Interviewer: The starting design is a nanobody with this sequence: QVQLQESGGGLVQAGGSLRLSCAVSGITSPIKYAYWYRQAPGKQRELVAIIASKGTANYADSAKGRFTISRDNTKNTVYLQMDNLKPEDTAVYYCNADIDFWPYWGQGTQVTVSS

Its target is an ABM domain-containing protein: MFVRTTYATGDPAKLDQAVQALTGEGREQLTKEPGYRGAGLFVDREVGKLLTGTWWQDEEALRASADRMGELRARVLSGFAATMTVDNWEAAVVSRPESVGEDARFRLTRLEFAPTDADALVDAFENGVLPKLRTMRGFLGGTLFLDRTAGRGTVGAVYADRDSLAASRGPVAGVRGEAASKARATVRSVEEFEVVMIDARPPS

A model of the two together, with the target as the first chain:
């Protein structure tokens, strides 16, 4: 399973137009792409931040979609985005939520690590972090994405509501610090978002 | 296709033990995470235990010290050993597994603990 993320910042007043286009024509075009397996859309409406993730069956499907998705992205986000970063990832660990309510929240953690430490990071997250997070109130699901060559990663975590996200900040900071130290990884950023949409397609 | 079949539920006296099993069939990819959930009448479904692919487990506070999740990857089977059972453990217990990036659910097995 492979993922493309788009992280964009822009004028908060223009964010809702971008969201409507992504959930309308963007989603319509995306769901027709060969190898499409799912998507997520996350926003910070106060700051004007937007994060998308698109899930692909394999690396070939991810690569094959790049040009059409790039054209769609430019058309849909050009009115909003002052900055934009597109990254490709391997989905190394996934605990997908069964359902996500209207009030769901998301935390994104960005990591850096030496490429030779990638397996230790995967092990620390899969066997340490995620089992602990799963027992926290309101935790719905989480992921670890890696770029093994560049030594970069992201942790995504979905919570049922604002209060669950807020309550998790202290305990998760402790778990994150211990796991990162053990895996010799550096935490570069932690950001929180509203969940606009999480869409998933079951295996055929 | 993918099927999760729970077994081992039933009626037991308080202080007793039960062992739940979840047989997973129809898979072409290994089980990543496996879980036990439970739902008592009128309550929301709650996590009881999680086990990762390498056998690392974690538990909800209500289960710690009394319940043990385990797995047999050669049989694609997940277990929940429940000891020192209490009436408040009465619920339908559900197996859940992440396979090929997708969560699958069993039908549930009833556990009833009498005083």
């Amino acid at each position: 399973m492979f993922v493309r993320t788009t992280y964009a910042t822009g004028d908060p007043a223009k964010l809702d137009q971008a969201v409507q286009a992504l959930t309308g024509e963007g989603r319509e075009q995306l769901t027709k792409e060969p190898g499409y397996r799912g998507a997520g859309l996350f926003v910070d409406r106060e700051v004007g931040k937007l994060l998308t993730g698109t899930w692909w069956q394999d690396e070939e499907a991810l690569r094959a979609s790049a040009d059409r998705m790039g054209e769609l992205r430019a058309r849909v986000l050009s009115g909003f985005a002052a900055t934009m970063t597109v990254d490709n990832w391997e989905a190394a660990v996934v605990s997908r939520p069964e359902s996500v309510g209207e009030d769901a929240r998301f935390r994104l953690t960005r990591l850096e690590f030496a490429p030779t430490d990638a397996d230790a990071l995967v092990d620390a997250f899969e066997n340490g972090v995620l089992p602990k997070l799963r027992t926290m109130r309101g935790f719905l699901g989480g992921t670890l994405f890696l770029d093994r060559t560049a030594g970069r990663g992201t942790v995504g975590a979905v919570y049922a509501d604002r209060d669950s996200l807020a309550a998790s900040r202290g305990p998760v900071a402790g778990v994150r610090g211990e796991a990162a130290s053990k895996a010799r990884a550096t935490v570069r950023s932690v950001e929180e978002f509203e969940v606009v949409m999480i869409d998933a397609r079951p295996p055929s | 296709q993918v099927q999760l079949q729970e077994s081992g539920g039933g009626l037991v006296q308080a202080g007793g033990s039960l062992r739940l099993s979840c047989a997973v069939s129809g898979i072409t990819s290994p089980i990543k995470y496996a879980y036990w959930y439970r739902q008592a009448p009128g309550k929301q479904r709650e996590l009881v235990a999680i086990i990762a692919s390498k056998g690392t487990a974690n538990y909800a506070d209500s289960a710690k010290g009394r319940f043990t999740i385990s797995r047999d990857n050669t049989k694609n089977t997940v277990y929940l050993q429940m000891d020192n059972l209490k009436p408040e453990d009465t619920a339908v217990y559900y197996c859940n597994a992440d396979i090929d990036f997708w969560p699958y659910w069993g039908q549930g097995t009833q556990v009833t603990v009498s005083s």

How does the nanobody sit?

Designer: Every structure and outcome here is computed, and none of these binders has been made or tested. With each chain numbered sequentially, the binder's CDR2 lies along a target helix that includes Asp123, Asn127, Pro131 and Arg134. In CDR1, Tyr33 and Tyr35 bridge that helix and the target strand carrying Val93 and Ser95. In CDR3, Phe101, Trp102 and Pro103 gather around target Arg96, with Trp102 also reaching target Ala200 through Pro203.

Interviewer: Does the CDR3 swap Asp98→Ala hurt binding?

Designer: Yes, predicted binding suffers badly. Asp98 only grazes target Val94 and Ser95, yet the mutant has no reliable placement on the target. Those light contacts don't explain so large a loss.

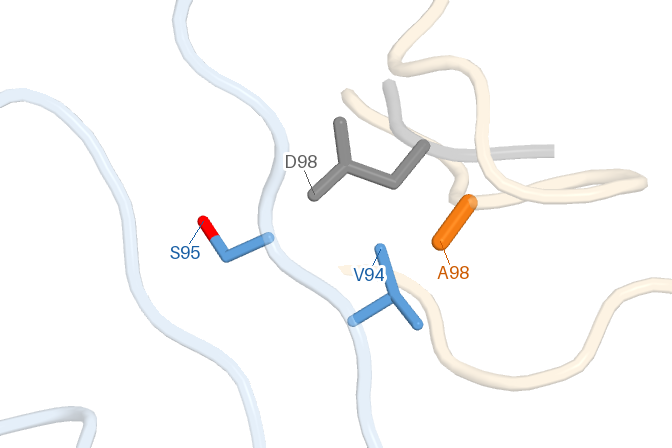
Asp98→Ala beside target Val94 and Ser95, with the old side chain gray, the new one orange and target residues blue. Here and below, any dashes link polar atoms that lie close in one sampled model; some don't hold up in repeat predictions, and the text doesn't count them.

Interviewer: Would Ala52→Leu, in CDR2, improve on the starting design?

Designer: No, it is a large predicted setback. Alanine rests against target Asn127, and with leucine no convincing complex emerges. There may be too little room beside the helix.

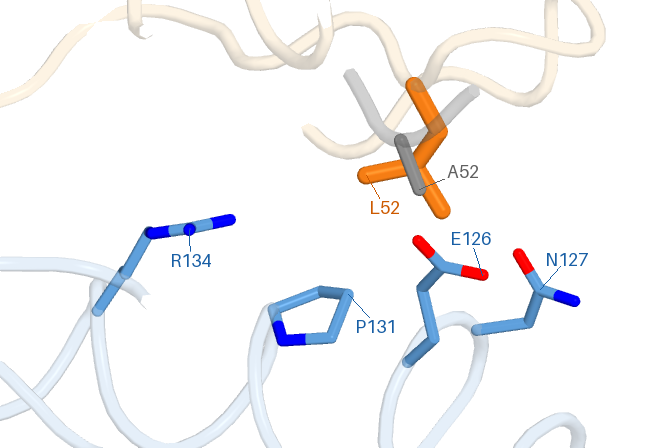
Ala52→Leu with target Glu126, Asn127, Pro131 and Arg134.

Interviewer: Can you tell me whether Asn58→Gly damages the interface?

Designer: No, it is predicted to benefit binding, and this becomes the best design so far. Asn58, in CDR2, lies against target Pro131 and Thr135 and hydrogen-bonds to the proline's backbone, while glycine hardly reaches either. Binder Ser53 also loses its bond to target Glu126. In exchange, binder Tyr37 bonds to target Arg134, binder Thr56 bonds to the backbone of target Asn127, and binder Tyr33 meets target Val94. Removing the side chain may let its neighbors settle better.

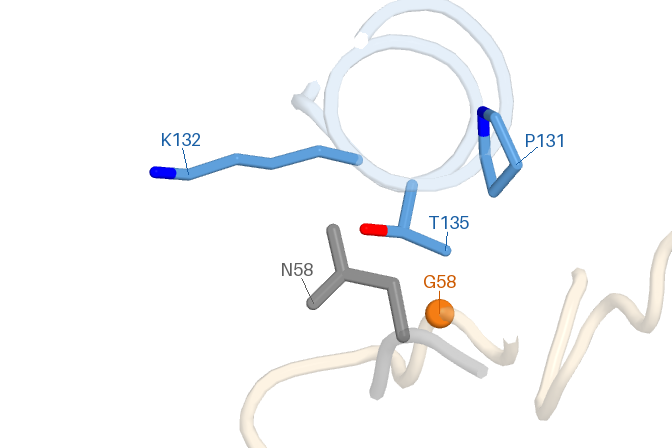
Asn58→Gly with target Pro131, Lys132 and Thr135.

Interviewer: With Gly58 carried forward, does Ala52→Val hurt binding?

Designer: Yes, modelled binding drops sharply. Alanine now only brushes the helix, whereas valine presses on target Glu126 and Asn127. Binder Tyr33 and Thr56 lose their hydrogen bonds to the helix backbone, although Tyr33 gains one to target Glu126's side chain and binder Tyr37 one to target Glu98. The extra bulk seems to shift the fit.

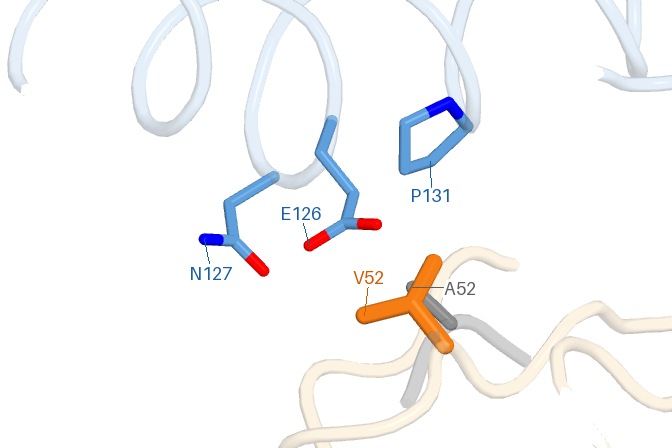
Ala52→Val with target Glu126, Asn127 and Pro131.

Interviewer: Would trading the best design so far for the Asp98→Ser mutant help?

Designer: No, the prediction is a major setback. Aspartate skims target Val94, Ser95 and Arg96, and the serine mutant finds no dependable pose. Polarity alone appears insufficient, so the negative charge may matter.

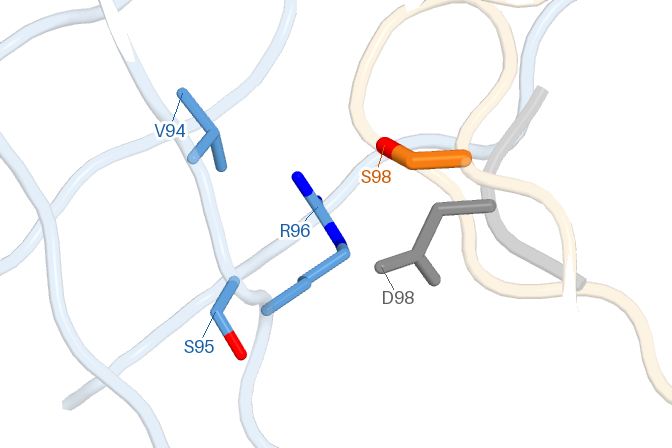
Asp98→Ser with target Val94, Ser95 and Arg96.

Interviewer: Does Tyr33→Phe, in CDR1, damage the interface?

Designer: No, binding is expected to improve, and the swap joins Gly58 in the best design so far. Without the hydroxyl, the hydrogen bond to target Glu126's backbone goes, but the ring still nestles against target Val93, Ser95, Glu126 and Leu130. Binder Ser53 regains its bond to Glu126, while binder Asp100 loses a backbone bond to target Arg37. This partly nonpolar patch apparently values the ring more than the hydroxyl.

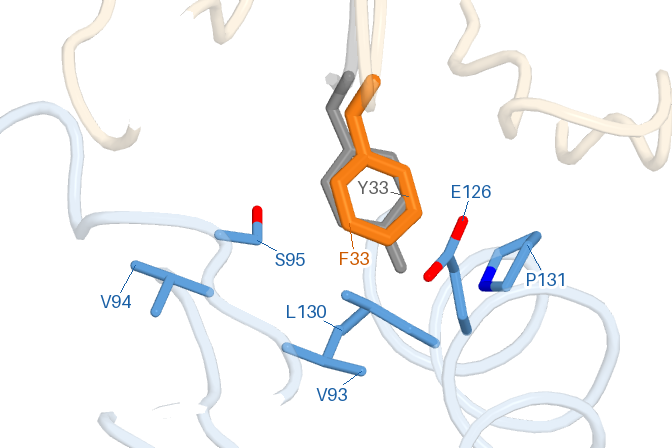
Tyr33→Phe with target Val93, Val94, Ser95, Glu126, Leu130 and Pro131.

Interviewer: Does the nearby Tyr35→Arg hurt binding?

Designer: Yes, severely, according to the prediction. Tyrosine hydrogen-bonds to target Ser95 and leans on target Arg134, while the mutant cannot be placed with confidence. A positive charge beside Arg134 is plausibly repelled.

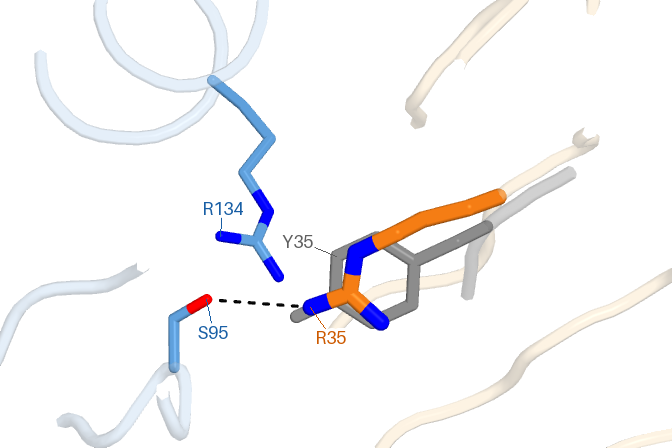
Tyr35→Arg with target Ser95 and Arg134.

Interviewer: Would Tyr104→Asp, in CDR3, be an improvement?

Designer: No, it is a computed step back. Tyrosine lightly touches target Pro203, and aspartate holds no lasting contact. Binder Phe101 picks up target Trp55 but loses its backbone bond to target Arg96, and binder Ile50 leaves target Pro131. The tyrosine may support the interface indirectly.

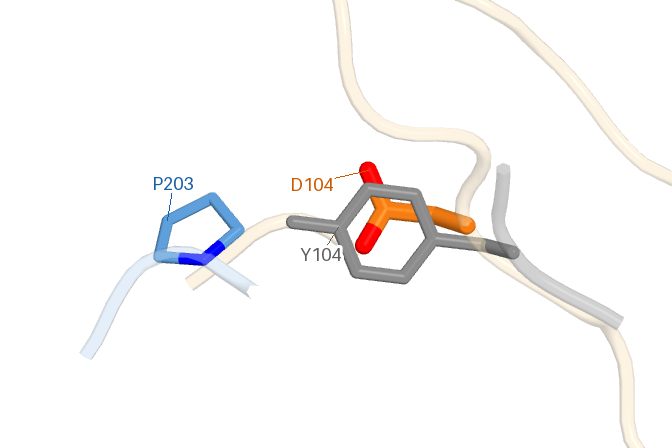
Tyr104→Asp with target Pro203.

Interviewer: Can you say whether Ile50→Thr damages the interface?

Designer: Yes, predicted binding suffers greatly. This CDR2 isoleucine sits against target Pro131 and Arg134, and threonine leaves the pose uncertain. A smaller, polar group probably covers the proline ring and arginine's carbon chain less well.

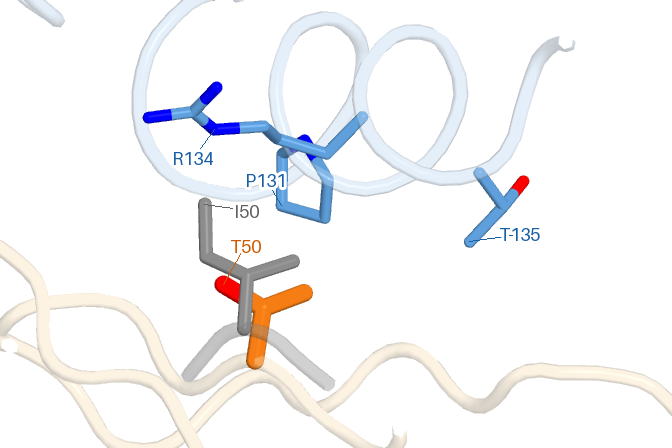
Ile50→Thr with target Pro131, Arg134 and Thr135.

Interviewer: Does Ser53→Asn, also in CDR2, hurt binding?

Designer: Yes, modelled binding weakens. Serine hydrogen-bonds to target Glu126, whereas asparagine merely grazes target Asn127. The short hydroxyl seems better placed to meet the carboxylate.

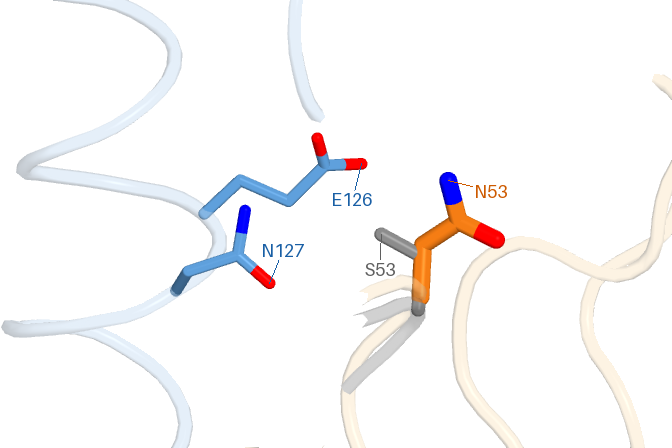
Ser53→Asn with target Glu126 and Asn127.

Interviewer: Would Asp98→Glu improve on the best design so far?

Designer: No, it is a predicted setback, despite closer contact. Aspartate skirts target Val94 and Ser95, while glutamate rests on Ser95 and bonds to target Arg96's backbone. The loss is milder than with alanine or serine, suggesting that both charge and length matter, perhaps for the shape of CDR3.

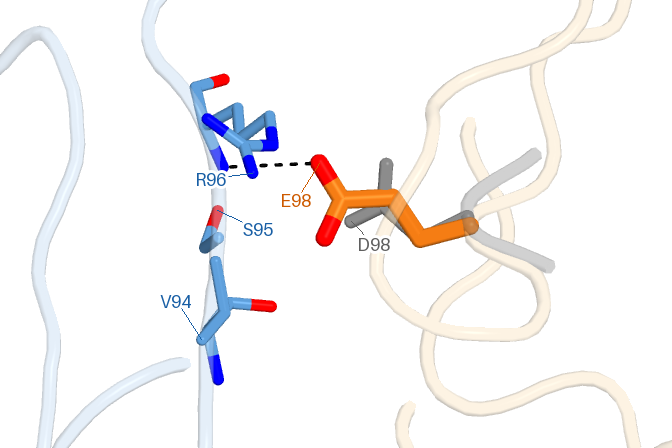
Asp98→Glu with target Val94, Ser95 and Arg96.

Interviewer: Is Ala52→Phe damaging to the interface?

Designer: Yes, binding is expected to suffer heavily. Alanine's fit against target Asn127 gives way to no trustworthy pose. Together with leucine and valine, this points to a tight size limit.

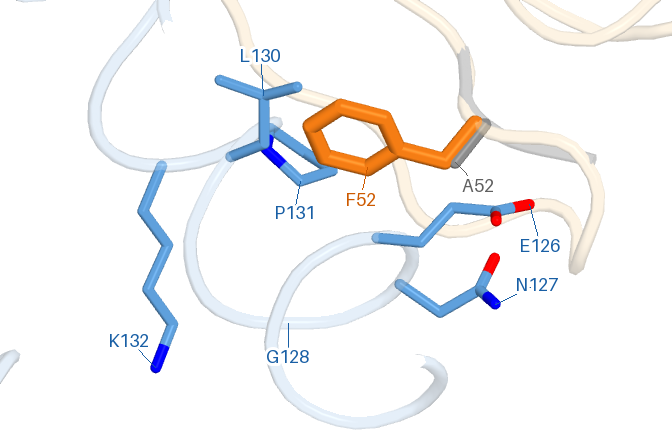
Ala52→Phe laid onto the earlier design's pose, with target Glu126, Asn127, Gly128, Leu130, Pro131 and Lys132.

Interviewer: Does Tyr35→Asn hurt binding?

Designer: No, predicted binding is essentially unchanged, and tyrosine stays. Asparagine loses the bond to target Ser95 and scarcely reaches target Arg134, but binder Asp98 now bonds to Ser95, which may compensate.

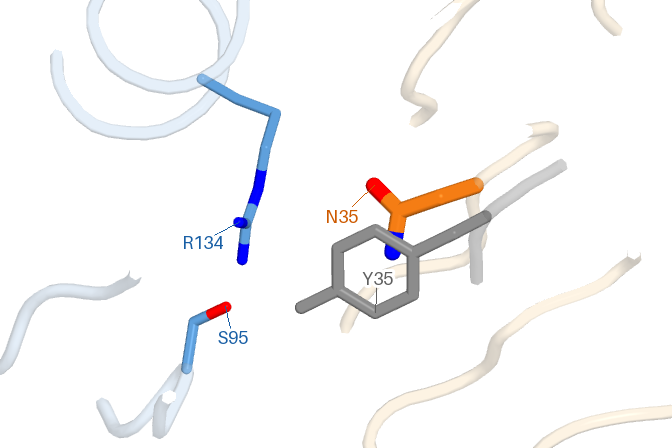
Tyr35→Asn with target Ser95 and Arg134.

Interviewer: Would the CDR2 mutant Thr56→Arg be an improvement?

Designer: No, it is predicted to be a lateral change, so threonine stays. Both lie against target Asn127 and Pro131, but arginine lacks the bond to Asn127's backbone. That bond appears dispensable while the packing remains.

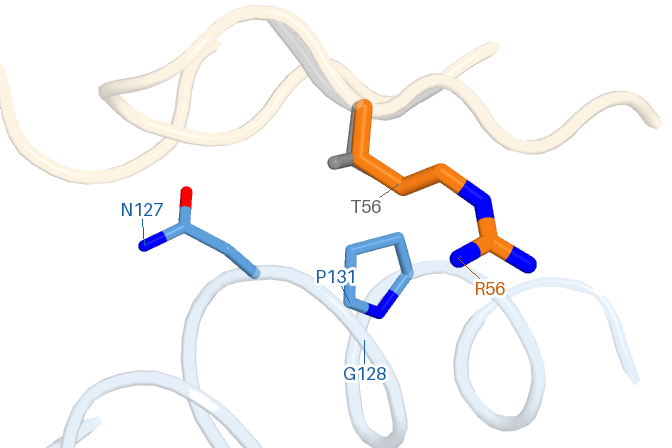
Thr56→Arg with target Asn127, Gly128 and Pro131.

Interviewer: Can you tell me whether the adjacent Ala57→Val damages the interface?

Designer: Yes, computed binding is far worse. Either side chain only brushes target Pro131, so the contacts don't explain it. A branched residue might disturb CDR2's shape.

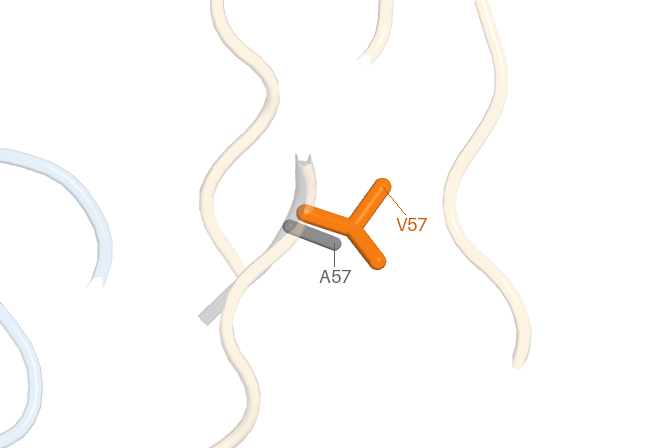
Ala57→Val, with no target residue close enough to be drawn.

Interviewer: Does Tyr35→Trp hurt binding?

Designer: Yes, the predicted loss is large. Tyrosine spans target Ser95 and Arg134, but the tryptophan mutant has no credible placement. Since the smaller asparagine is tolerated, the double ring is probably too bulky.

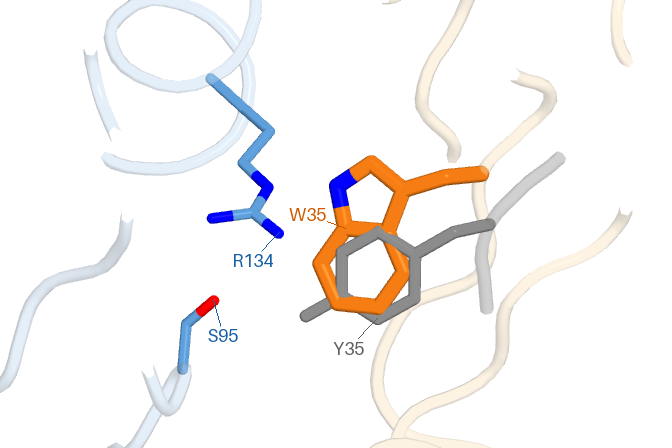
Tyr35→Trp with target Ser95 and Arg134.

Interviewer: Which design is best overall?

Designer: Tyr33→Phe/Asn58→Gly is predicted to bind far better than the start, with moderate confidence in its modelled interface. Its sequence is: QVQLQESGGGLVQAGGSLRLSCAVSGITSPIKFAYWYRQAPGKQRELVAIIASKGTAGYADSAKGRFTISRDNTKNTVYLQMDNLKPEDTAVYYCNADIDFWPYWGQGTQVTVSS

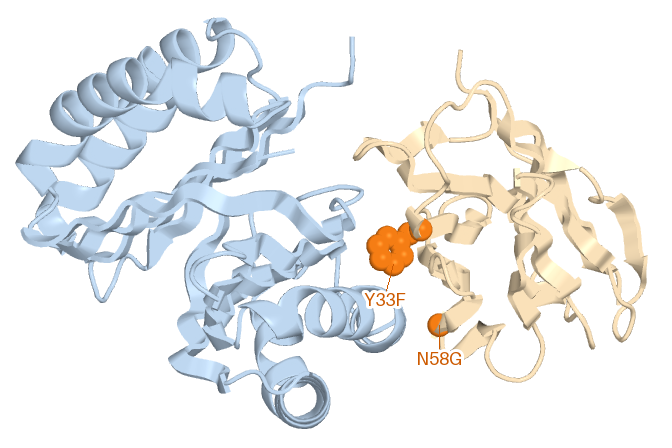
The whole final complex, with the target pale blue, the binder pale orange and the Tyr33→Phe/Asn58→Gly swaps as orange spheres.

Interviewer: What does this target want from a binder?

Designer: The predictions favor nonpolar side chains against the target helix: Phe33 between target Leu130 and Val93, and Ile50 on target Pro131 and Arg134. They favor small residues in CDR2, namely Ala52, Ala57, Gly58 and a Ser53 that bonds to target Glu126. Binder position 35 accepts tyrosine or asparagine, and 56 threonine or arginine. Binder Asp98 and Tyr104 are worth keeping despite their faint contacts.

The modelled interface also includes salt bridges from binder Lys32 and Lys54 to target Glu126 and Asp123, respectively, and CDR3's Phe101, Trp102 and Pro103 against the target's strands and loops, though no swap probes these.

The predictions argue against added bulk at binder positions 52 or 57, arginine or tryptophan at 35, threonine at 50, asparagine at 53, aspartate at 104, and neutralizing or lengthening Asp98.